Side-chain swaps in a minibinder against an anti-sigma factor antagonist

The starting design is a helical, 90-residue minibinder that lies against a mostly helical face of an anti-sigma factor antagonist from a Flavobacteriales bacterium.

Target sequence: MEFNYTLDKKKKHTVVKLIGNLIAENQTTELLNDIDEHIVDSFIYFVVDLSELDHMNSNGLNILINILTKSRNAGGETVITGLSEKISKLIVITKLNTVFAIADNQEEAVGMFNKEESWL

Starting design: SPFPSFSPEELWEIVKEIAKEQGFKVYNKTVVDILKILMEESGWDEEQIREFLEEILKRVKKENPDASDQELEILLGNAIVSVIEELLNQ

Co-folded model of the target and the binder:
């Protein structure tokens, strides 16, 4: 299988790790259902770790936007981490770097959540 | 002729107004952030942005008649991102 993911519940946030090749919308139906289940369980802060993602296209960008929108609709937030140079270029060329919160690592991402009123 | 740039608050009011005209409510300013990218990259004026939003919202609603307001909001954002990619990945 070219695409895998893990969701890891922490104390106040979920780490979503994307693995392999994210190129088709139908690869993520289960992921988005799992995100919804975490939101129902009051896990509304997400760190999306792309460090093991080898490739992503426009469908992959849509999935990142979907996760961001879902978390914000629930009153939370999403931070992207683990950008490779290749994936960073895709986000910058589309200007979506102005939409996403981006951190160097999970610790920095959690630090960004400390500024959110509902996190505190 | 050039128009002044819209503030995020002005864009938010425009999006809410047009969504209300199409019979649904938007809740999340993420779509405003994405739309600002499209506006800057397209060079469209206010009338062109309004016309685009009216067309996109009508299409998304027609194609997704059972979608909730929150699902339509996500689909709107995705549709705008697709247009941004077409402009920038020619």
């Amino acid at each position: 299988m070219e695409f895998n993911y893990t969701l890891d519940k922490k104390k106040k946030h979920t780490v979503v790790k994307l693995i392999g090749n994210l190129i088709a919308e139908n690869q993520t139906t289960e992921l988005l259902n799992d995100i919804d289940e975490h939101i129902v369980d009051s896990f509304i802060y997400f760190v999306v770790d792309l460090s093991e993602l080898d490739h992503m296209n426009s469908n992959g960008l849509n999935i990142l936007i979907n996760i961001l929108t879902k978390s914000r609709n629930a009153g939370g937030e999403t931070v992207i981490t683990g950008l490779s140079e290749k994936i960073s270029k895709l986000i910058v060329i589309t200007k979506l770097n102005t939409v996403f919160a981006i951190a160097d690592n999970q610790e920095e991402a959690v630090g960004m959540f400390n500024k959110e009123e509902s996190w505190l | 002729s050039p128009f002044p740039s819209f503030s995020p608050e002005e864009l938010w009011e425009i999006v809410k107004e047009i969504a209300k005209e199409q019979g649904f409510k938007v809740y999340n300013k993420t779509v405003v952030d994405i739309l600002k990218i499209l506006m800057e990259e397209s060079g469209w004026d206010e009338e062109q942005i309004r016309e685009f939003l009216e067309e996109i919202l009508k299409r998304v609603k027609k194609e997704n008649p059972d979608a909730s307001d929150q699902e339509l909001e996500i689909l709107l954002g995705n549709a705008i991102v697709s247009v941004i990619e077409e402009l920038l990945n020619q």

On binder helix 2, Asp33 and Glu41 form salt bridges with target Arg72 and Lys95, while Ile34 and Ile37 cover a hydrophobic patch around target Ile65, Leu96 and Val99. Helix 4 runs from Ile74, on target Asn66 and Thr69, to Leu88, on target Thr94 and Lys95. All structures and effects here are computed predictions, with no binding measurements behind them.

The first variant, K29R, changes a helix 2 lysine that has no lasting contact with the target. Predicted affinity increases, and this becomes the working design. Arg29 finds no steady partner either, so the contacts do not explain the gain.

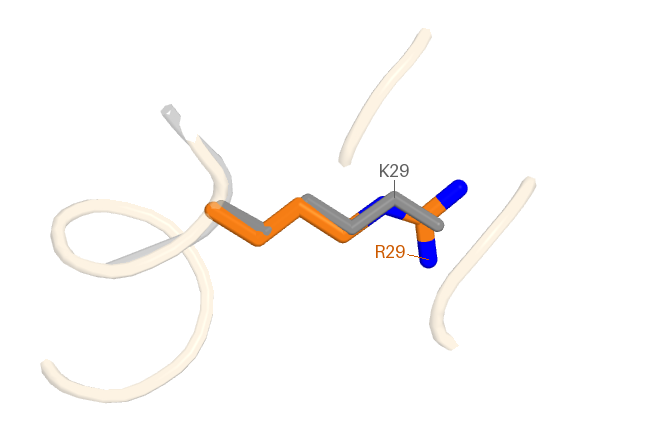
K29R, with the old side chain gray and the new one orange; target residues, blue in other close-ups, are too distant to be drawn. Each close-up shows one of several predicted models, with close polar atoms joined by dashes; a bond that most other predictions lack is treated as absent in the text.

E41K/E51K reverses two charges: Glu41, paired with target Lys95, and Glu51, off the interface in helix 3. The predicted effect is negative, and the pair is dropped. The binder can no longer be placed reliably. Repulsion between Lys41 and target Lys95 is plausible, though neither swap is tested alone.

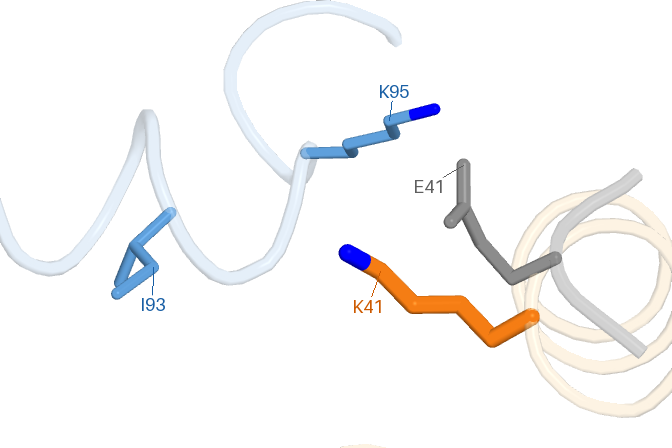
E41K beside target Ile93 and Lys95.

N78E puts an acid in helix 4, where Asn78 rests against target Asn62. Predicted binding is reduced, so the working design stands. No dependable model of the complex emerges, leaving the cause unclear.

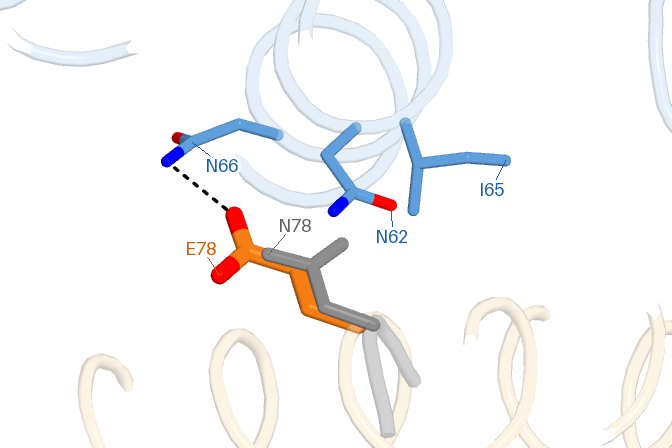
N78E with target Asn62, Ile65 and Asn66.

Q70N shortens a helix 4 glutamine that grazes target Asn73. The swap is predicted to be harmful and is set aside. The binder's placement becomes uncertain, which so light a contact does little to explain.

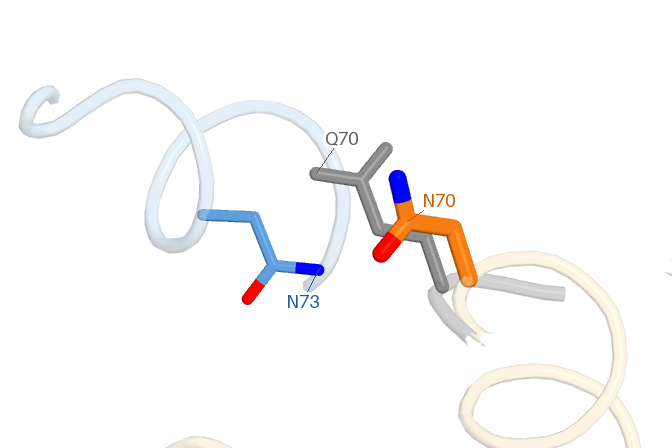
Q70N next to target Asn73.

G77A adds a methyl group at a helix 4 glycine with no regular target contact. Predicted binding is improved, and the swap is kept. Ala77 brushes target Ile65, and binder Glu85 gains a hydrogen bond to target Ser58. Replacing a flexible glycine probably steadies the helix and may fill a little space at the interface.

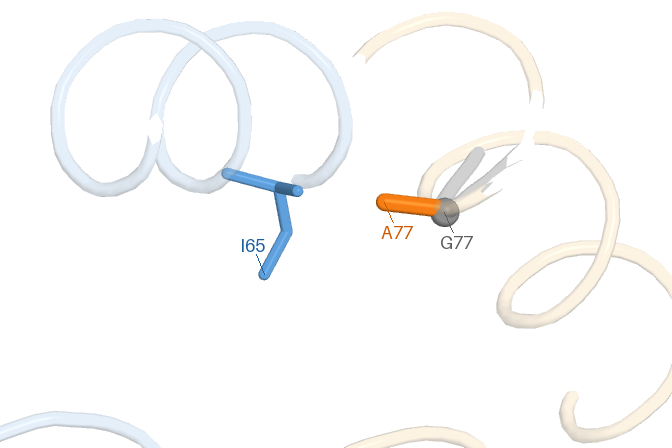
G77A facing target Ile65.

I34L/E40D/N78E changes Ile34, which lies on target Ile65 and Val99; Glu40, which has no steady partner; and Asn78, against target Asn62. Predicted affinity increases, and all three enter the working design. Leu34 retains only target Ile65, Asp40 stays free, and Glu78 meets target Asn62 while hydrogen bonding to target Asn66. That bond may help, but N78E alone was unfavorable, so its value seems to depend on Ala77 or the accompanying swaps, unless they simply outweigh its cost.

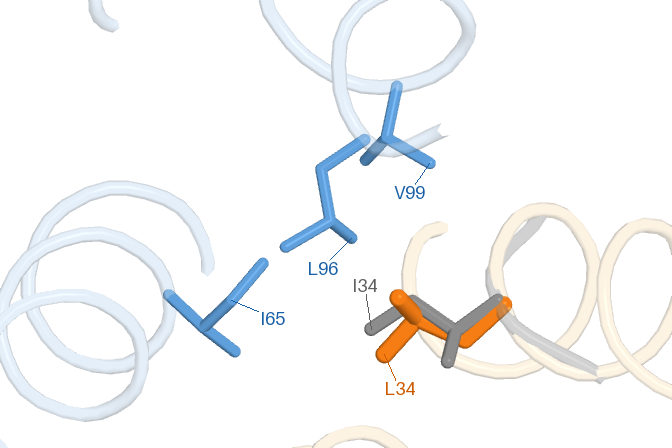
I34L among target Ile65, Leu96 and Val99.

Q70N/E73Q alters two helix 4 neighbors of target Asn73, which Gln70 skims and Glu73 holds by a hydrogen bond. The predicted effect is positive, and both are carried forward. Both new amides sit against target Asn73, and binder Asn70 adds a backbone hydrogen bond to it, although binder Asn28, Glu78 and Ile84 lose packing elsewhere. Given the earlier result for Q70N alone, the shorter amide may need neutral Gln73 or the intervening swaps.

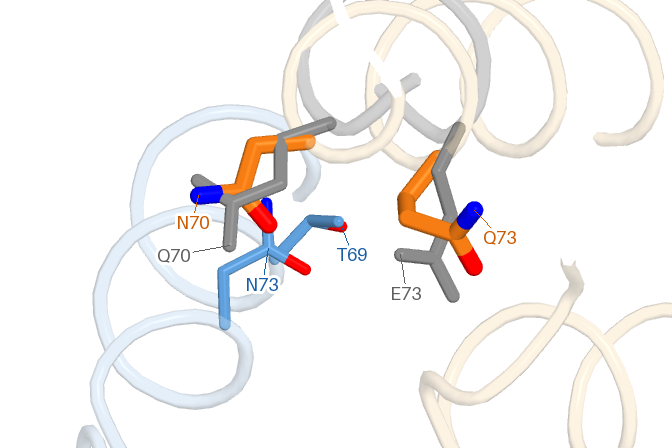
Q70N/E73Q with target Thr69 and Asn73.

I37Y places an aromatic ring in helix 2, where Ile37 nestles against target Lys95, Leu96 and Val99. Predicted affinity decreases sharply, and Ile37 stays. The model finds no convincing arrangement for the pair of proteins, perhaps because tyrosine is too bulky for this patch.

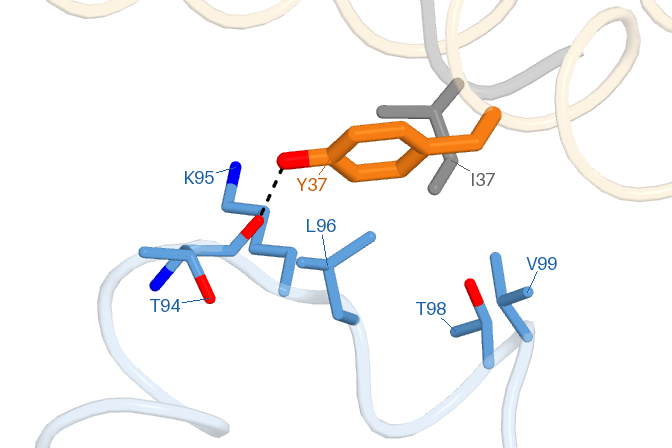
I37Y with target Lys95, Leu96, Val99 and their neighbors.

I37V/E41K/N89F trims that same isoleucine, reverses the charge of Glu41 on target Lys95, and replaces Asn89, a loop residue without a steady contact. Together they are predicted to be harmful, and none is kept. Val37 reaches only target Lys95, Lys41 makes glancing contacts, and Phe89 finds no partner. Binder Leu34 and Leu88 gain packing, but Val81 leaves target Leu96. Poorer coverage of that leucine and a positive charge near target Lys95 could both contribute.

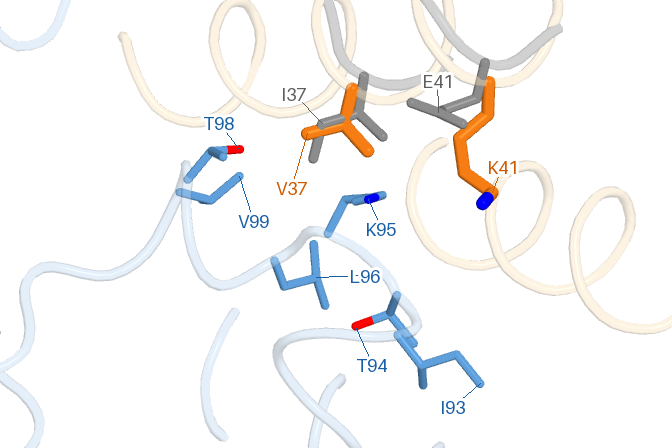
I37V/E41K across from target Ile93, Thr94, Lys95, Leu96 and Val99.

D33K replaces the helix 2 aspartate that pairs with target Arg72 and leans on target Val99. The predicted effect is strongly negative, so Asp33 remains. Lys33 still meets the valine but brings its positive charge close to the arginine, and binder Gln73 slips off target Asn73. Turning a salt bridge into a repulsion is the likely cause.

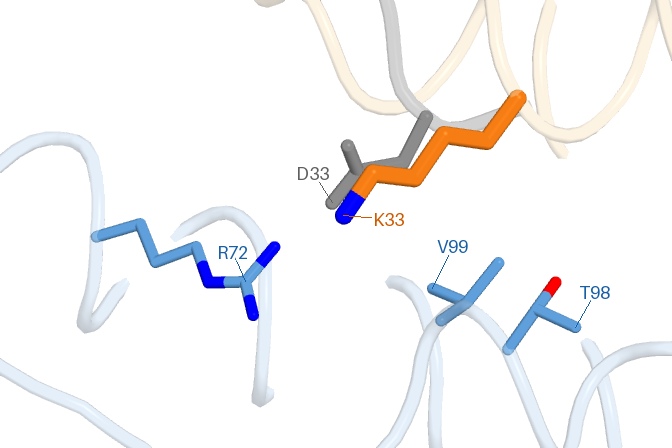
D33K with target Arg72, Thr98 and Val99.

T30V/L34N/E41I runs along helix 2, where Thr30 hydrogen bonds to target Arg72, Leu34 touches target Ile65 and Glu41 lies along target Lys95. Predicted binding is greatly reduced, and the variant is discarded. It has no well-defined binding position. Valine lacks threonine's hydroxyl, asparagine brings polarity to a hydrophobic patch, and isoleucine removes a complementary charge; any of these might be responsible.

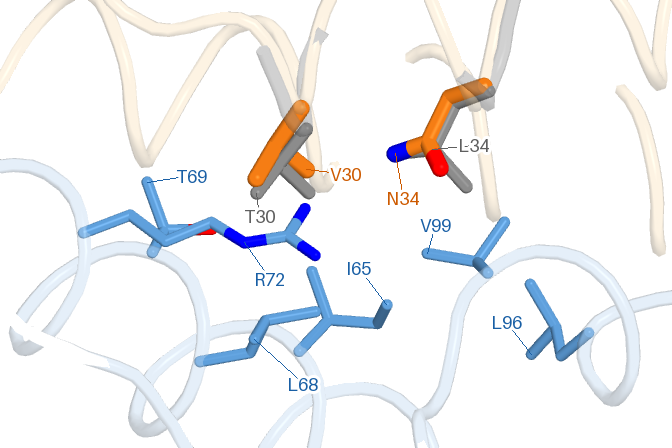
T30V/L34N laid onto the earlier design's pose, near target Ile65, Leu68, Arg72 and Val99.

S82Q/E85K changes Ser82, in faint contact with target Asn62, and Glu85, against target Ser58, both in helix 4. Predicted affinity increases, giving a new working design. Gln82 has no steady contact, while Lys85 hydrogen bonds to target Asn62 and the backbone of target Ser58. The binder's terminal Gln90 now engages target Ser58, Ile93 and Thr94, though Ile74 and Val81 on the binder lose some packing. Better anchoring of this end may account for the gain.

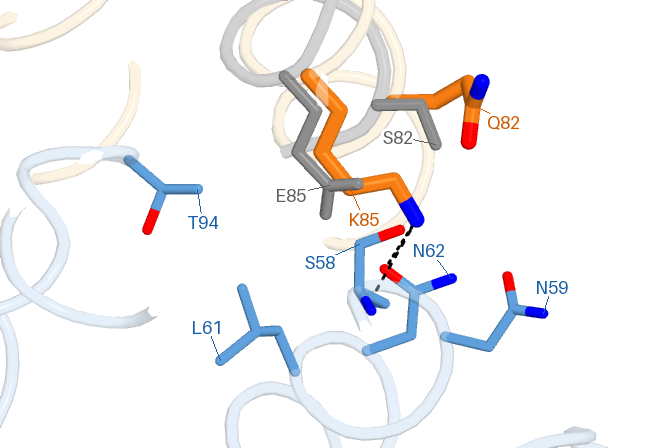
S82Q/E85K near target Ser58, Leu61, Asn62 and Thr94.

V26I/D33K/E47K combines reversal of Asp33, the partner of target Arg72, with swaps at two noncontacting positions, Val26 in a loop and Glu47 in helix 3. The combination is predicted to be very harmful and is not adopted. The model cannot settle on a complex. Repulsion from the arginine would fit, since D33K alone was also very costly.

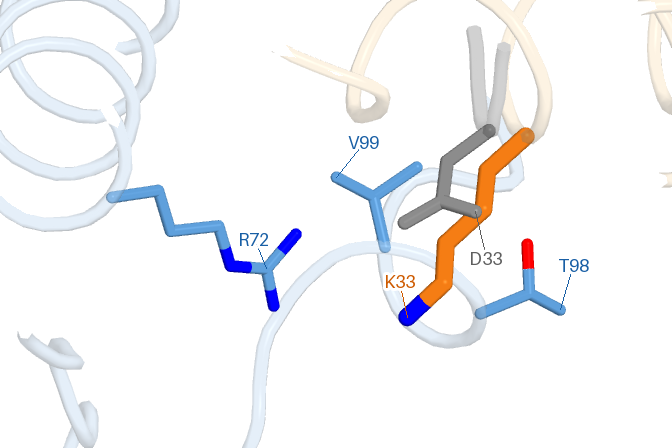
D33K alongside target Arg72, Thr98 and Val99.

L34V/A77N/K85S involves both interface helices. Leu34 sits on target Ile65, Ala77 lightly meets target Ile65 and Thr69, and Lys85 bonds to target Ser58 and Asn62. Predicted binding is improved, and the working design takes all three. Val34 shifts to target Val99, Asn77 hydrogen bonds to target Thr69, and Ser85 keeps only faint contacts. Binder Ile74 regains target Asn66, and Val81 settles onto target Leu61 and Leu96. Smaller residues at 34 and 85 may let the helices seat better, offsetting the lysine's lost bonds, but no single swap can be credited.

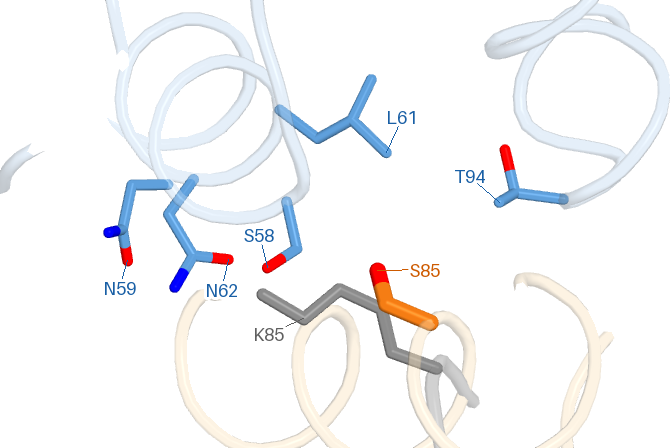
K85S with target Ser58, Leu61, Asn62 and Thr94.

Y27K/I74V replaces a loop tyrosine that just reaches target Asn73 and shortens Ile74, which spans target Asn66, Thr69 and Lys70. Predicted binding is essentially unchanged, and the working design stays as it is. Lys27 has no steady partner and Val74 gives up only target Lys70, suggesting that the lost contacts are peripheral.

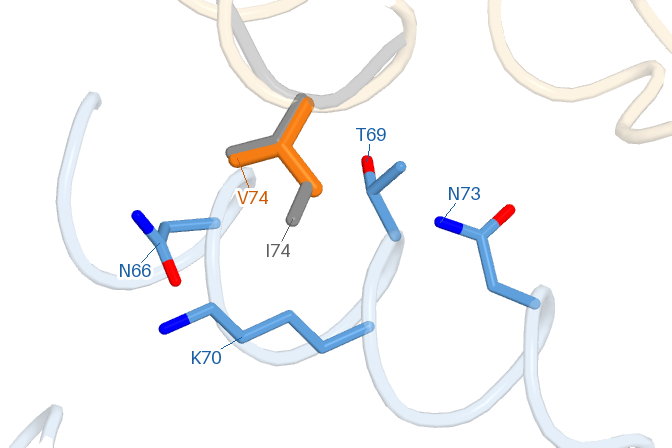
I74V with target Asn66, Thr69, Lys70 and Asn73.

N70L puts a hydrophobic side chain where binder Asn70 lies against target Asn73 and makes a backbone hydrogen bond to it. Predicted affinity decreases, and the asparagine is retained. Leu70 keeps the packing without the bond. Binder Asn28 also loses its bond to target Asn73, and Val81 parts from target Leu61. Leucine probably disturbs a small polar network.

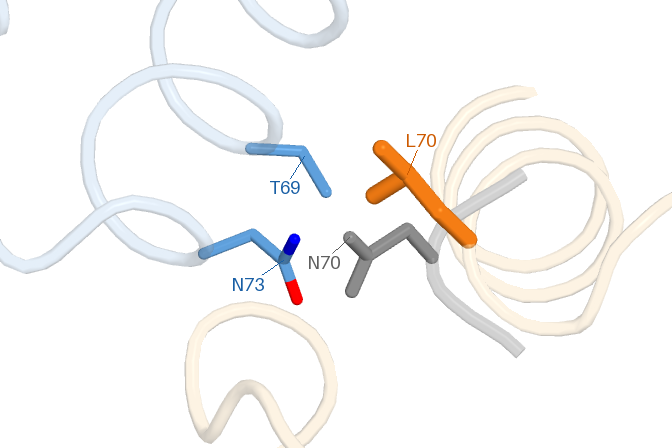
N70L beside target Thr69 and Asn73.

The best design overall comes from the L34V/A77N/K85S variant. It differs from the start by K29R/I34V/E40D/Q70N/E73Q/G77N/N78E/S82Q/E85S, with a confidently modelled interface and greatly improved predicted binding.

Final design: SPFPSFSPEELWEIVKEIAKEQGFKVYNRTVVDVLKILMDESGWDEEQIREFLEEILKRVKKENPDASDNELQILLNEAIVQVISELLNQ

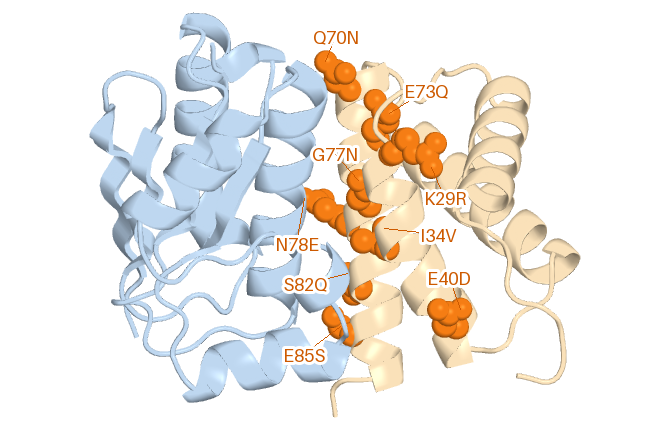
The whole final complex, target pale blue and binder pale orange, with side chains that differ from the start as orange spheres.

Against this target, the predictions favor compact aliphatic side chains at the center of the interface: binder Val34, Ile37 and Val81 over target Leu61, Ile65, Leu96 and Val99, with binder Ile84 and Leu88 on target Thr94. The clearest charge preference is an acid at binder position 33, facing target Arg72. Glu41 beside target Lys95 and Thr30 bonded to target Arg72 also look useful, although both were changed only in combinations.

Along the target's polar stretch, the predictions favor hydrogen bonding partners: binder Asn28 and Asn70 for target Asn73, Asn77 for target Thr69, and Glu78 for target Asn66. Context appears to matter, since Q70N and N78E were accepted only alongside other swaps. Binder position 74 seems to take isoleucine or valine, and 85 can be small and polar. The predictions argue against lysine at binder position 33, a bulky ring at 37, leucine at 70 and glycine at 77, and less certainly against lysine at 41 or a polar residue at 34.